Designing a nanobody against a Burkholderiales thioesterase superfamily protein

The target is a thioesterase superfamily protein from Burkholderiales. Its site is a proline-rich loop near the N-terminus and the helical stretch that follows, a largely nonpolar surface.

Target sequence: MHEFSGGWFWRMHRGELPPPPVSLLLKQRIVRIDLERGELDADFEADASFANPAGHVQGGMLAAMLDALTASVVDATLQAGERVASLSLNVSFLKAAQVGPIQGRAHLVRKGRTVAHAGAELVQGDIAVASATAVCMVVPQAGR

Starting nanobody: EVQLVESGGGLVQAGGSLRLSCVASGITIANDPMAWYRQPPGNERDWVATILFDNTAYADSVKGRFTVSRDNAKNTLYLQMNSLEPEDTATYYCWDYVREIWGQGTLVTVSS

Folding the sequences together gives this model.
């Protein structure tokens, strides 16, 4: 039971728990998981309603994707009874992002017992459009 | 005053269909993420489906057979259940993520 059960990430990935509602909005789909290398890739789709006045994807929506990525790669390493809480997210906006598909890549930088560091980037058409670093805390999961 | 009320449950033969309704009163649910859960006899509640605007997600056990939808004019959430199996026997609940409230449930019994 515990050997294939993890934190909320794996239960959600197996379809046992609902994805966070924000994942539905972002159209997040996990496409690759490599725990040996501490890596996770996900696809997103930026809806037209995400556009700023210039017609580009609003930076806050890119930040939401990057937060989901860094939290997910940390969450994938957690055991039952643990969850991830983001403490900080530092985002760099590198190029204007267009409405439509966006690919995301996340990696662990370091994972300790209570604190984890992760990075992520968003790519469109082989061009990096945004990147982030995050600090996450591993906290007990309330009575689940 | 604020409540979710499920209806549409009943006894149905395997292979049959049912449509469940969840009517909200005292709140407007149009912009809330909403879910269906089910509790099989003697078991914990299991997630079935979630909807936010036009976006949906389903548990693997019901994909392709169940459809969640909503009618905002009627303040109502629906669950269309097709190709029902005895394993679908459960009390079905609707859940509002924002308000953190459950309905009272509606029993679905699928006979073989």
């Amino acid at each position: 039971m515990h050997e294939f059960s993890g934190g909320w990430f794996w239960r959600m990935h197996r379809g046992e728990l609902p994805p966070p509602p924000v994942s539905l909005l972002l159209k997040q789909r996990i496409v690759r998981i490599d725990l040996e290398r501490g890596e996770l890739d996900a696809d997103f789709e930026a809806d037209a309603s995400f556009a700023n006045p210039a017609g580009h994807v609003q930076g806050g929506m890119l930040a939401a994707m990057l937060d989901a990525l860094t939290a997910s790669v940390v969450d994938a390493t957690l055991q039952a009874g643990e969850r991830v809480a983001s403490l900080s997210l530092n985002v760099s906006f590198l190029k204007a992002a267009q409405v439509g598909p966006i690919q995301g890549r996340a990696h662990l930088v370091r994972k300790g017992r209570t604190v984890a560091h992760a990075g992520a980037e968003l790519v469109q058409g082989d061009i990096a459009v945004a990147s982030a670093t995050a600090v996450c805390m591993v906290v007990p999961q309330a009575g689940r | 005053e604020v409540q979710l009320v499920e209806s549409g449950g009943g006894l149905v033969q395997a292979g049959g269909s049912l449509r469940l309704s969840c009517v909200a009163s005292g709140i407007t649910i149009a912009n809330d993420p909403m879910a269906w859960y089910r509790q099989p006899p003697g078991n914990e509640r299991d997630w079935v489906a979630t909807i936010l605007f036009d976006n949906t997600a389903y548990a693997d056990s019901v994909k392709g057979r169940f459809t969640v939808s909503r009618d905002n004019a009627k303040n109502t959430l629906y669950l269309q259940m097709n190709s029902l199996e005895p394993e679908d026997t459960a009390t079905y609940y609707c859940w509002d993520y924002v308000r953190e409230i459950w309905g009272q449930g509606t029993l679905v019994t699928v006979s073989s």

The nanobody is numbered sequentially along its chain. It begins with framework Trp47 against the target's loop, CDR2 around target Pro19, Pro21 and Leu24, and Pro33 and Tyr97 against target Pro21. All structures and binding effects here are computed, and only experiments could confirm them. Each variant is compared with its parent, the best design so far. Changed residues are always the binder's.

1. Problem: In CDR2, Ala57 rests against target Pro19 and Leu24, while Ala59 grazes Gly15. With A57L+A59D, would the binder hold the target more firmly? Solution: No, less firmly, by prediction. The variant cannot be placed reliably on the target. Leucine may crowd the interface, or aspartate may bring an unwelcome charge; the pair does not tell us which.

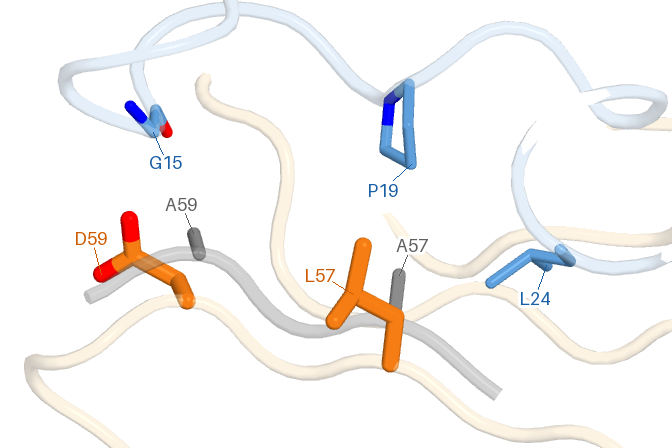
A57L+A59D near target Gly15, Pro19 and Leu24, with old side chains gray, new ones orange and target residues blue. The close-ups each come from a single predicted structure, whose polar contacts are dashed; the description keeps to bonds found in a majority of the models.

2. Problem: Thr56 in CDR2 only brushes target Leu24. Is there any binding benefit from T56Y? Solution: No predicted benefit, no harm. Tyrosine makes the same glancing contact, so its ring probably lies mostly outside the interface.

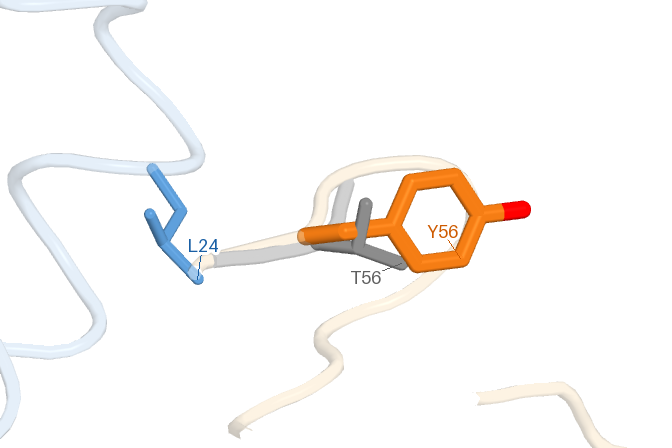
T56Y beside target Leu24.

3. Problem: Asn55 in CDR2 lies against target Leu24, and Ala57 against Pro19 and Leu24. Would N55H+A57I be a step backward? Solution: Yes, predicted binding worsens, and no dependable binding arrangement emerges. Enlarging residue 57 is again a suspect, though histidine may share the blame.

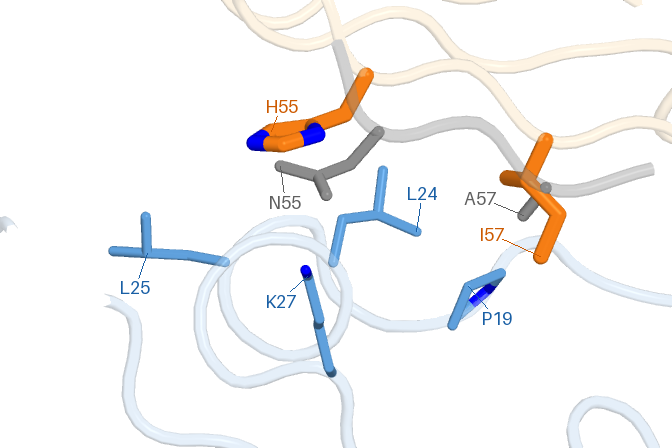
N55H+A57I near target Pro19, Leu24, Leu25 and Lys27.

4. Problem: Thr50 in CDR2 contacts target Leu24. Would T50Q give a firmer hold? Solution: No, the expected hold is weaker, and the binder's placement becomes uncertain. A longer polar side chain probably fits poorly against this nonpolar patch.

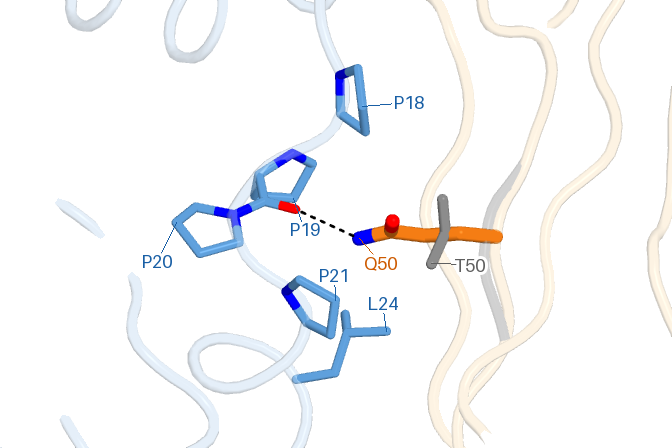
T50Q with target Pro18 through Pro21 and Leu24.

5. Problem: Return to Ala57, nestled against target Pro19 and Leu24. Does binding gain from A57Y alone? Solution: No, it is a predicted liability, leaving no convincing bound structure. This time position 57 is isolated, and the likely explanation is too little room for a ring.

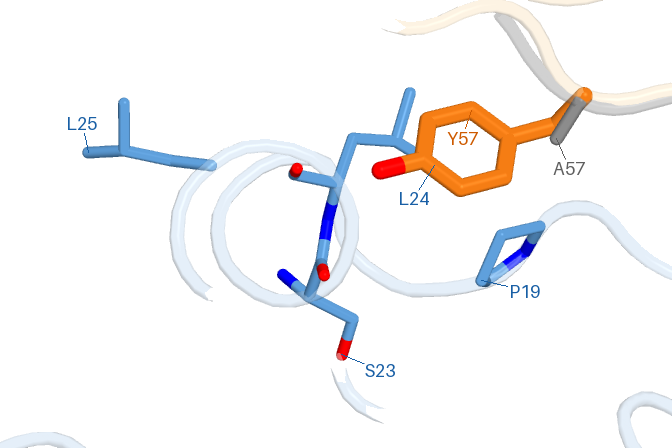
A57Y laid onto the parent's pose, near target Pro19, Ser23, Leu24 and Leu25.

6. Problem: Consider Thr50 again, touching target Leu24. Would T50Y set the binder back? Solution: Yes, computed binding worsens, and the complex is no longer well defined. Aromatic rings often suit prolines, but glutamine and tyrosine both outsize threonine, which suggests a tight space.

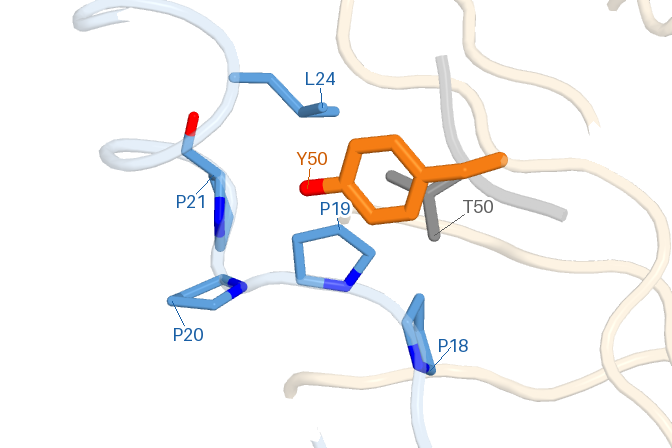
T50Y with target Pro18 through Pro21 and Leu24.

7. Problem: Polar Asn55 sits against target Leu24. With N55L, would the grip be tighter? Solution: No, it is predicted to be about as tight as before. Leu55 touches both Leu24 and Leu25, but binder Thr50 loses Leu24, so gain and loss may cancel.

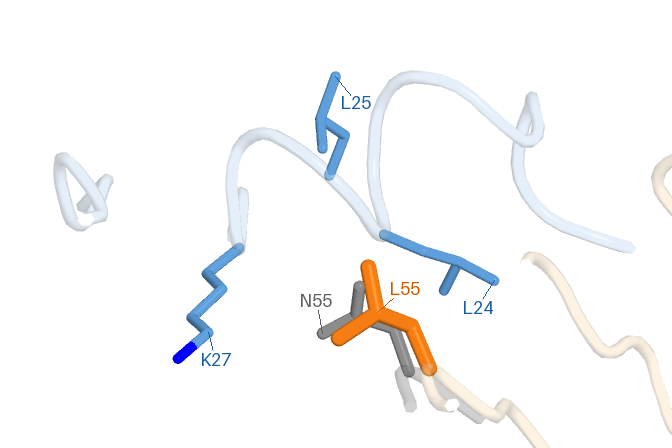
N55L near target Leu24, Leu25 and Lys27.

8. Problem: Ala57 presents only a methyl group to target Pro19 and Leu24. Is anything gained from A57N? Solution: Nothing; it is a modelled liability, with no trustworthy placement on the target. Every replacement tried here, polar or nonpolar, is larger than alanine, making size the likeliest common cause.

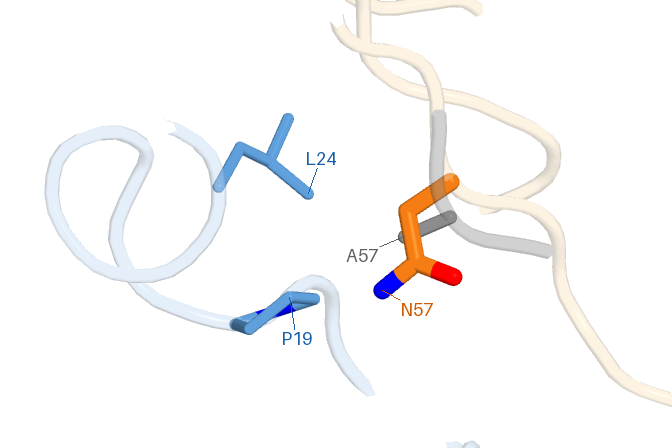
A57N beside target Pro19 and Leu24.

9. Problem: Thr50 and Asn55 both contact target Leu24. Would T50V+N55E be a step backward? Solution: No, a large predicted step forward, and this variant becomes the parent. Val50 touches Pro18 as well as Leu24, while Glu55 keeps Leu24 and forms a salt bridge with target Lys27. Binder Trp47 trades its packing against Gly15 for a hydrogen bond to that residue's backbone. Valine plausibly suits the patch by swapping a hydroxyl for a methyl at similar size, and glutamate supplies a complementary charge. Neither is tested alone, so the credit belongs to the pair.

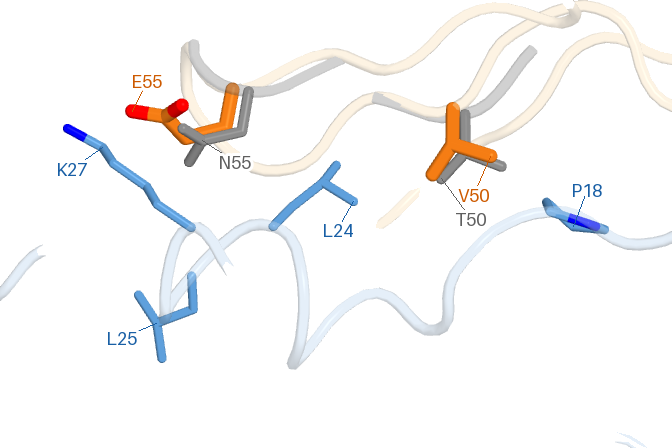
T50V+N55E with target Pro18, Leu24, Leu25 and Lys27.

10. Problem: Arg99 in CDR3 has no lasting contact with the target. Would R99N make the hold firmer? Solution: No, the computed hold is about the same. Asparagine also stays clear of the target, which probably explains the indifference.

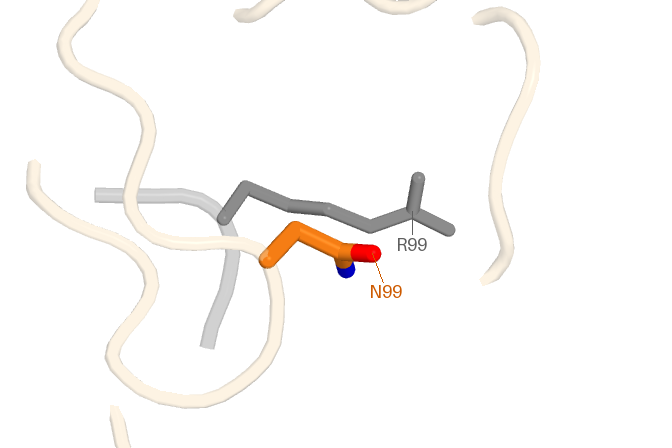
R99N, with no target residue close enough to be drawn.

11. Problem: Leu52 in CDR2 leans on target Pro21, and Glu55 touches Leu24 while pairing with Lys27. Is there any benefit from L52D+E55D? Solution: None. It is a large predicted liability, and no credible complex results. Asp52 would put a charge against a nonpolar surface, and the shorter Asp55 may fall short of Lys27; either or both could be responsible.

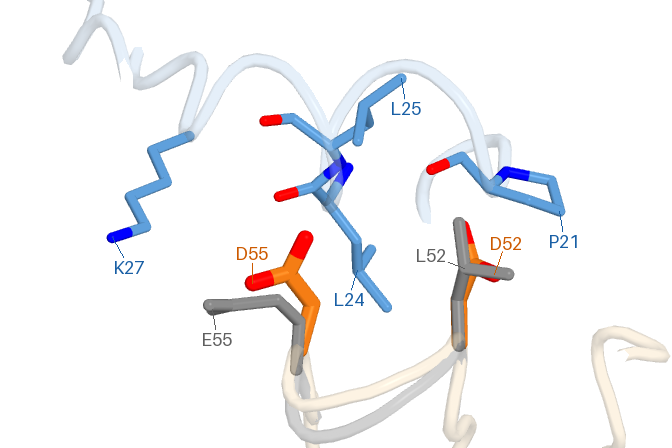
L52D+E55D laid onto the parent's pose, near target Pro21, Leu24, Leu25 and Lys27.

12. Problem: Take Leu52 by itself, against target Pro21. Would L52M cost the binder ground? Solution: No, the prediction is more like standing still. Met52 keeps Pro21 and also reaches Leu25, so a flexible nonpolar chain of similar size appears to be an even exchange.

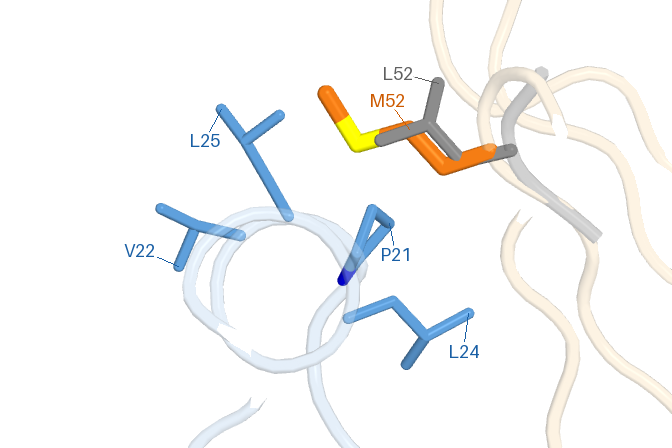
L52M near target Pro21, Val22, Leu24 and Leu25.

13. Problem: The parent still has Leu52 on target Pro21, and Glu55 on Leu24 and Lys27. With L52V+E55H, would it hold more firmly? Solution: No, less firmly, as modelled. Val52 touches Pro21 and Leu24, and His55 touches Leu24 and Leu25, but the salt bridge is gone. That loss may outweigh the added packing, although the smaller valine could also contribute.

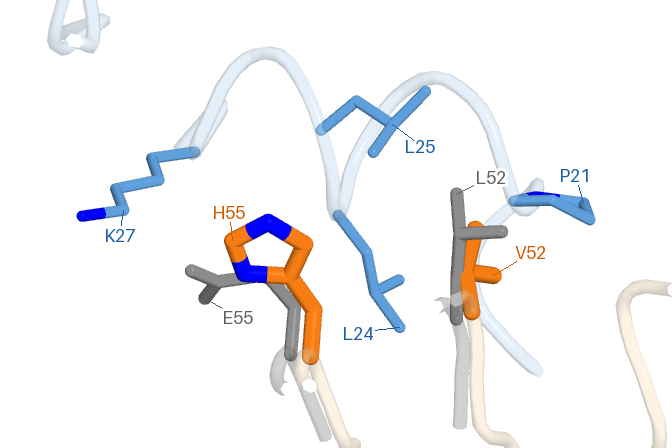
L52V+E55H with target Pro21, Leu24, Leu25 and Lys27.

14. Problem: Leu52 and CDR3 Tyr97 both meet target Pro21. Does binding profit from L52F+Y97S? Solution: No, the pair is a predicted liability. Phe52 contacts Pro21 and Leu25, whereas Ser97 no longer engages the target. Removing the tyrosine ring from the proline is a plausible cause, but phenylalanine is not tested separately.

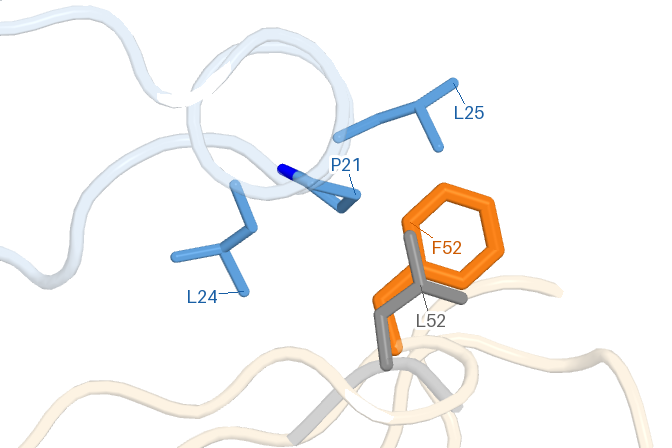
L52F near target Pro21, Leu24 and Leu25.

15. Problem: Glu100 in CDR3 forms a salt bridge with target Arg144. Would E100R be a step backward? Solution: No, a predicted step forward, and it is carried into the parent. Arg100 has no persistent partner on the target, while binder Leu52 gains contact with Leu24. The contacts do not readily explain the improvement. Arg144 ends the target chain and may be mobile, so that bridge was perhaps worth little.

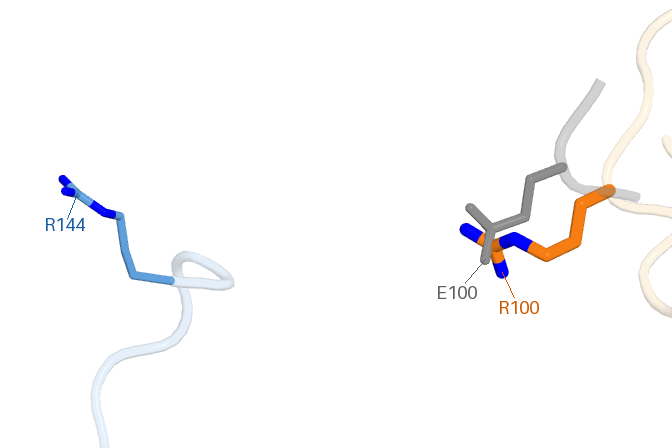
E100R with target Arg144.

16. Problem: Ile51 in CDR2 just skims target Leu24. Would I51T give a firmer hold? Solution: Yes, the predicted hold is firmer, and this variant becomes the parent. Thr51 still only skims Leu24, and binder Leu52 loses its contact with Pro21. A subtle shift of CDR2 is possible, but the contacts leave the gain unexplained.

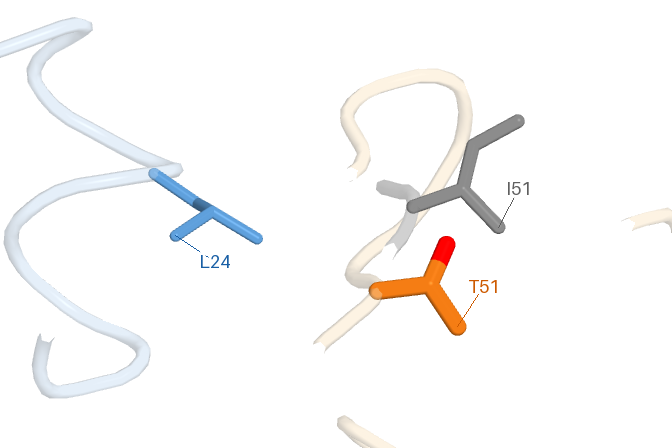
I51T beside target Leu24.

17. Problem: Ala30 in CDR1 makes no consistent contact with the target. Is there any benefit from A30S? Solution: Neither benefit nor harm is expected, and the parent stays. Serine likewise finds no partner, so its hydroxyl probably has little bearing on the interface.

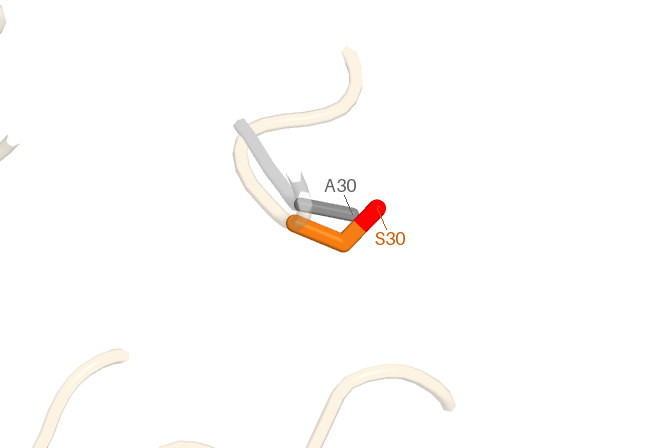
A30S, with no target residue close enough to be drawn.

The best design overall carries T50V+I51T+N55E+E100R. Its predicted binding is far better than that of the start, with moderate confidence in the modelled interface.

Final nanobody: EVQLVESGGGLVQAGGSLRLSCVASGITIANDPMAWYRQPPGNERDWVAVTLFDETAYADSVKGRFTVSRDNAKNTLYLQMNSLEPEDTATYYCWDYVRRIWGQGTLVTVSS

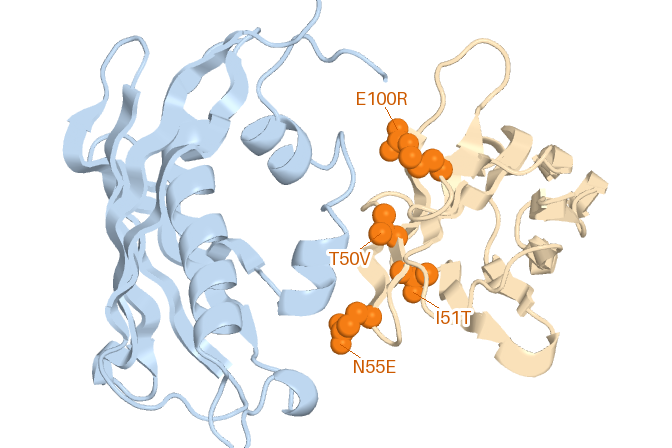
The whole final complex, with the target pale blue, the binder pale orange and side chains that differ from the start as orange spheres.

What does this target want from a binder? The predictions favor close nonpolar packing along its prolines and leucines, with a complementary charge at the edge. Binder Trp47 covers target Leu17, Pro18 and Pro19 and hydrogen-bonds to the Gly15 backbone, while Pro33 and Tyr97 supply rings against Pro21. Of these, only Tyr97 is varied, and only in a pair.

In CDR2, the predictions favor compact valine at 50, against target Pro18 and Leu24, together with glutamate at 55, long enough to touch Leu24 and reach Lys27. Position 52 suits a medium nonpolar side chain, leucine or methionine; in the final design its leucine meets Leu24 and Leu25. Position 57 is best left as alanine against Pro19. Thr51 and Arg100 are also favored, for unclear reasons, while the changes tried at 30, 56 and 99 make little difference.

The predictions argue against larger side chains at 50 or 57, and against the paired changes that remove Glu55 or Tyr97, above all aspartates at both 52 and 55. Added contacts alone do not ensure better predicted binding here, and a salt bridge to target Arg144 appears dispensable.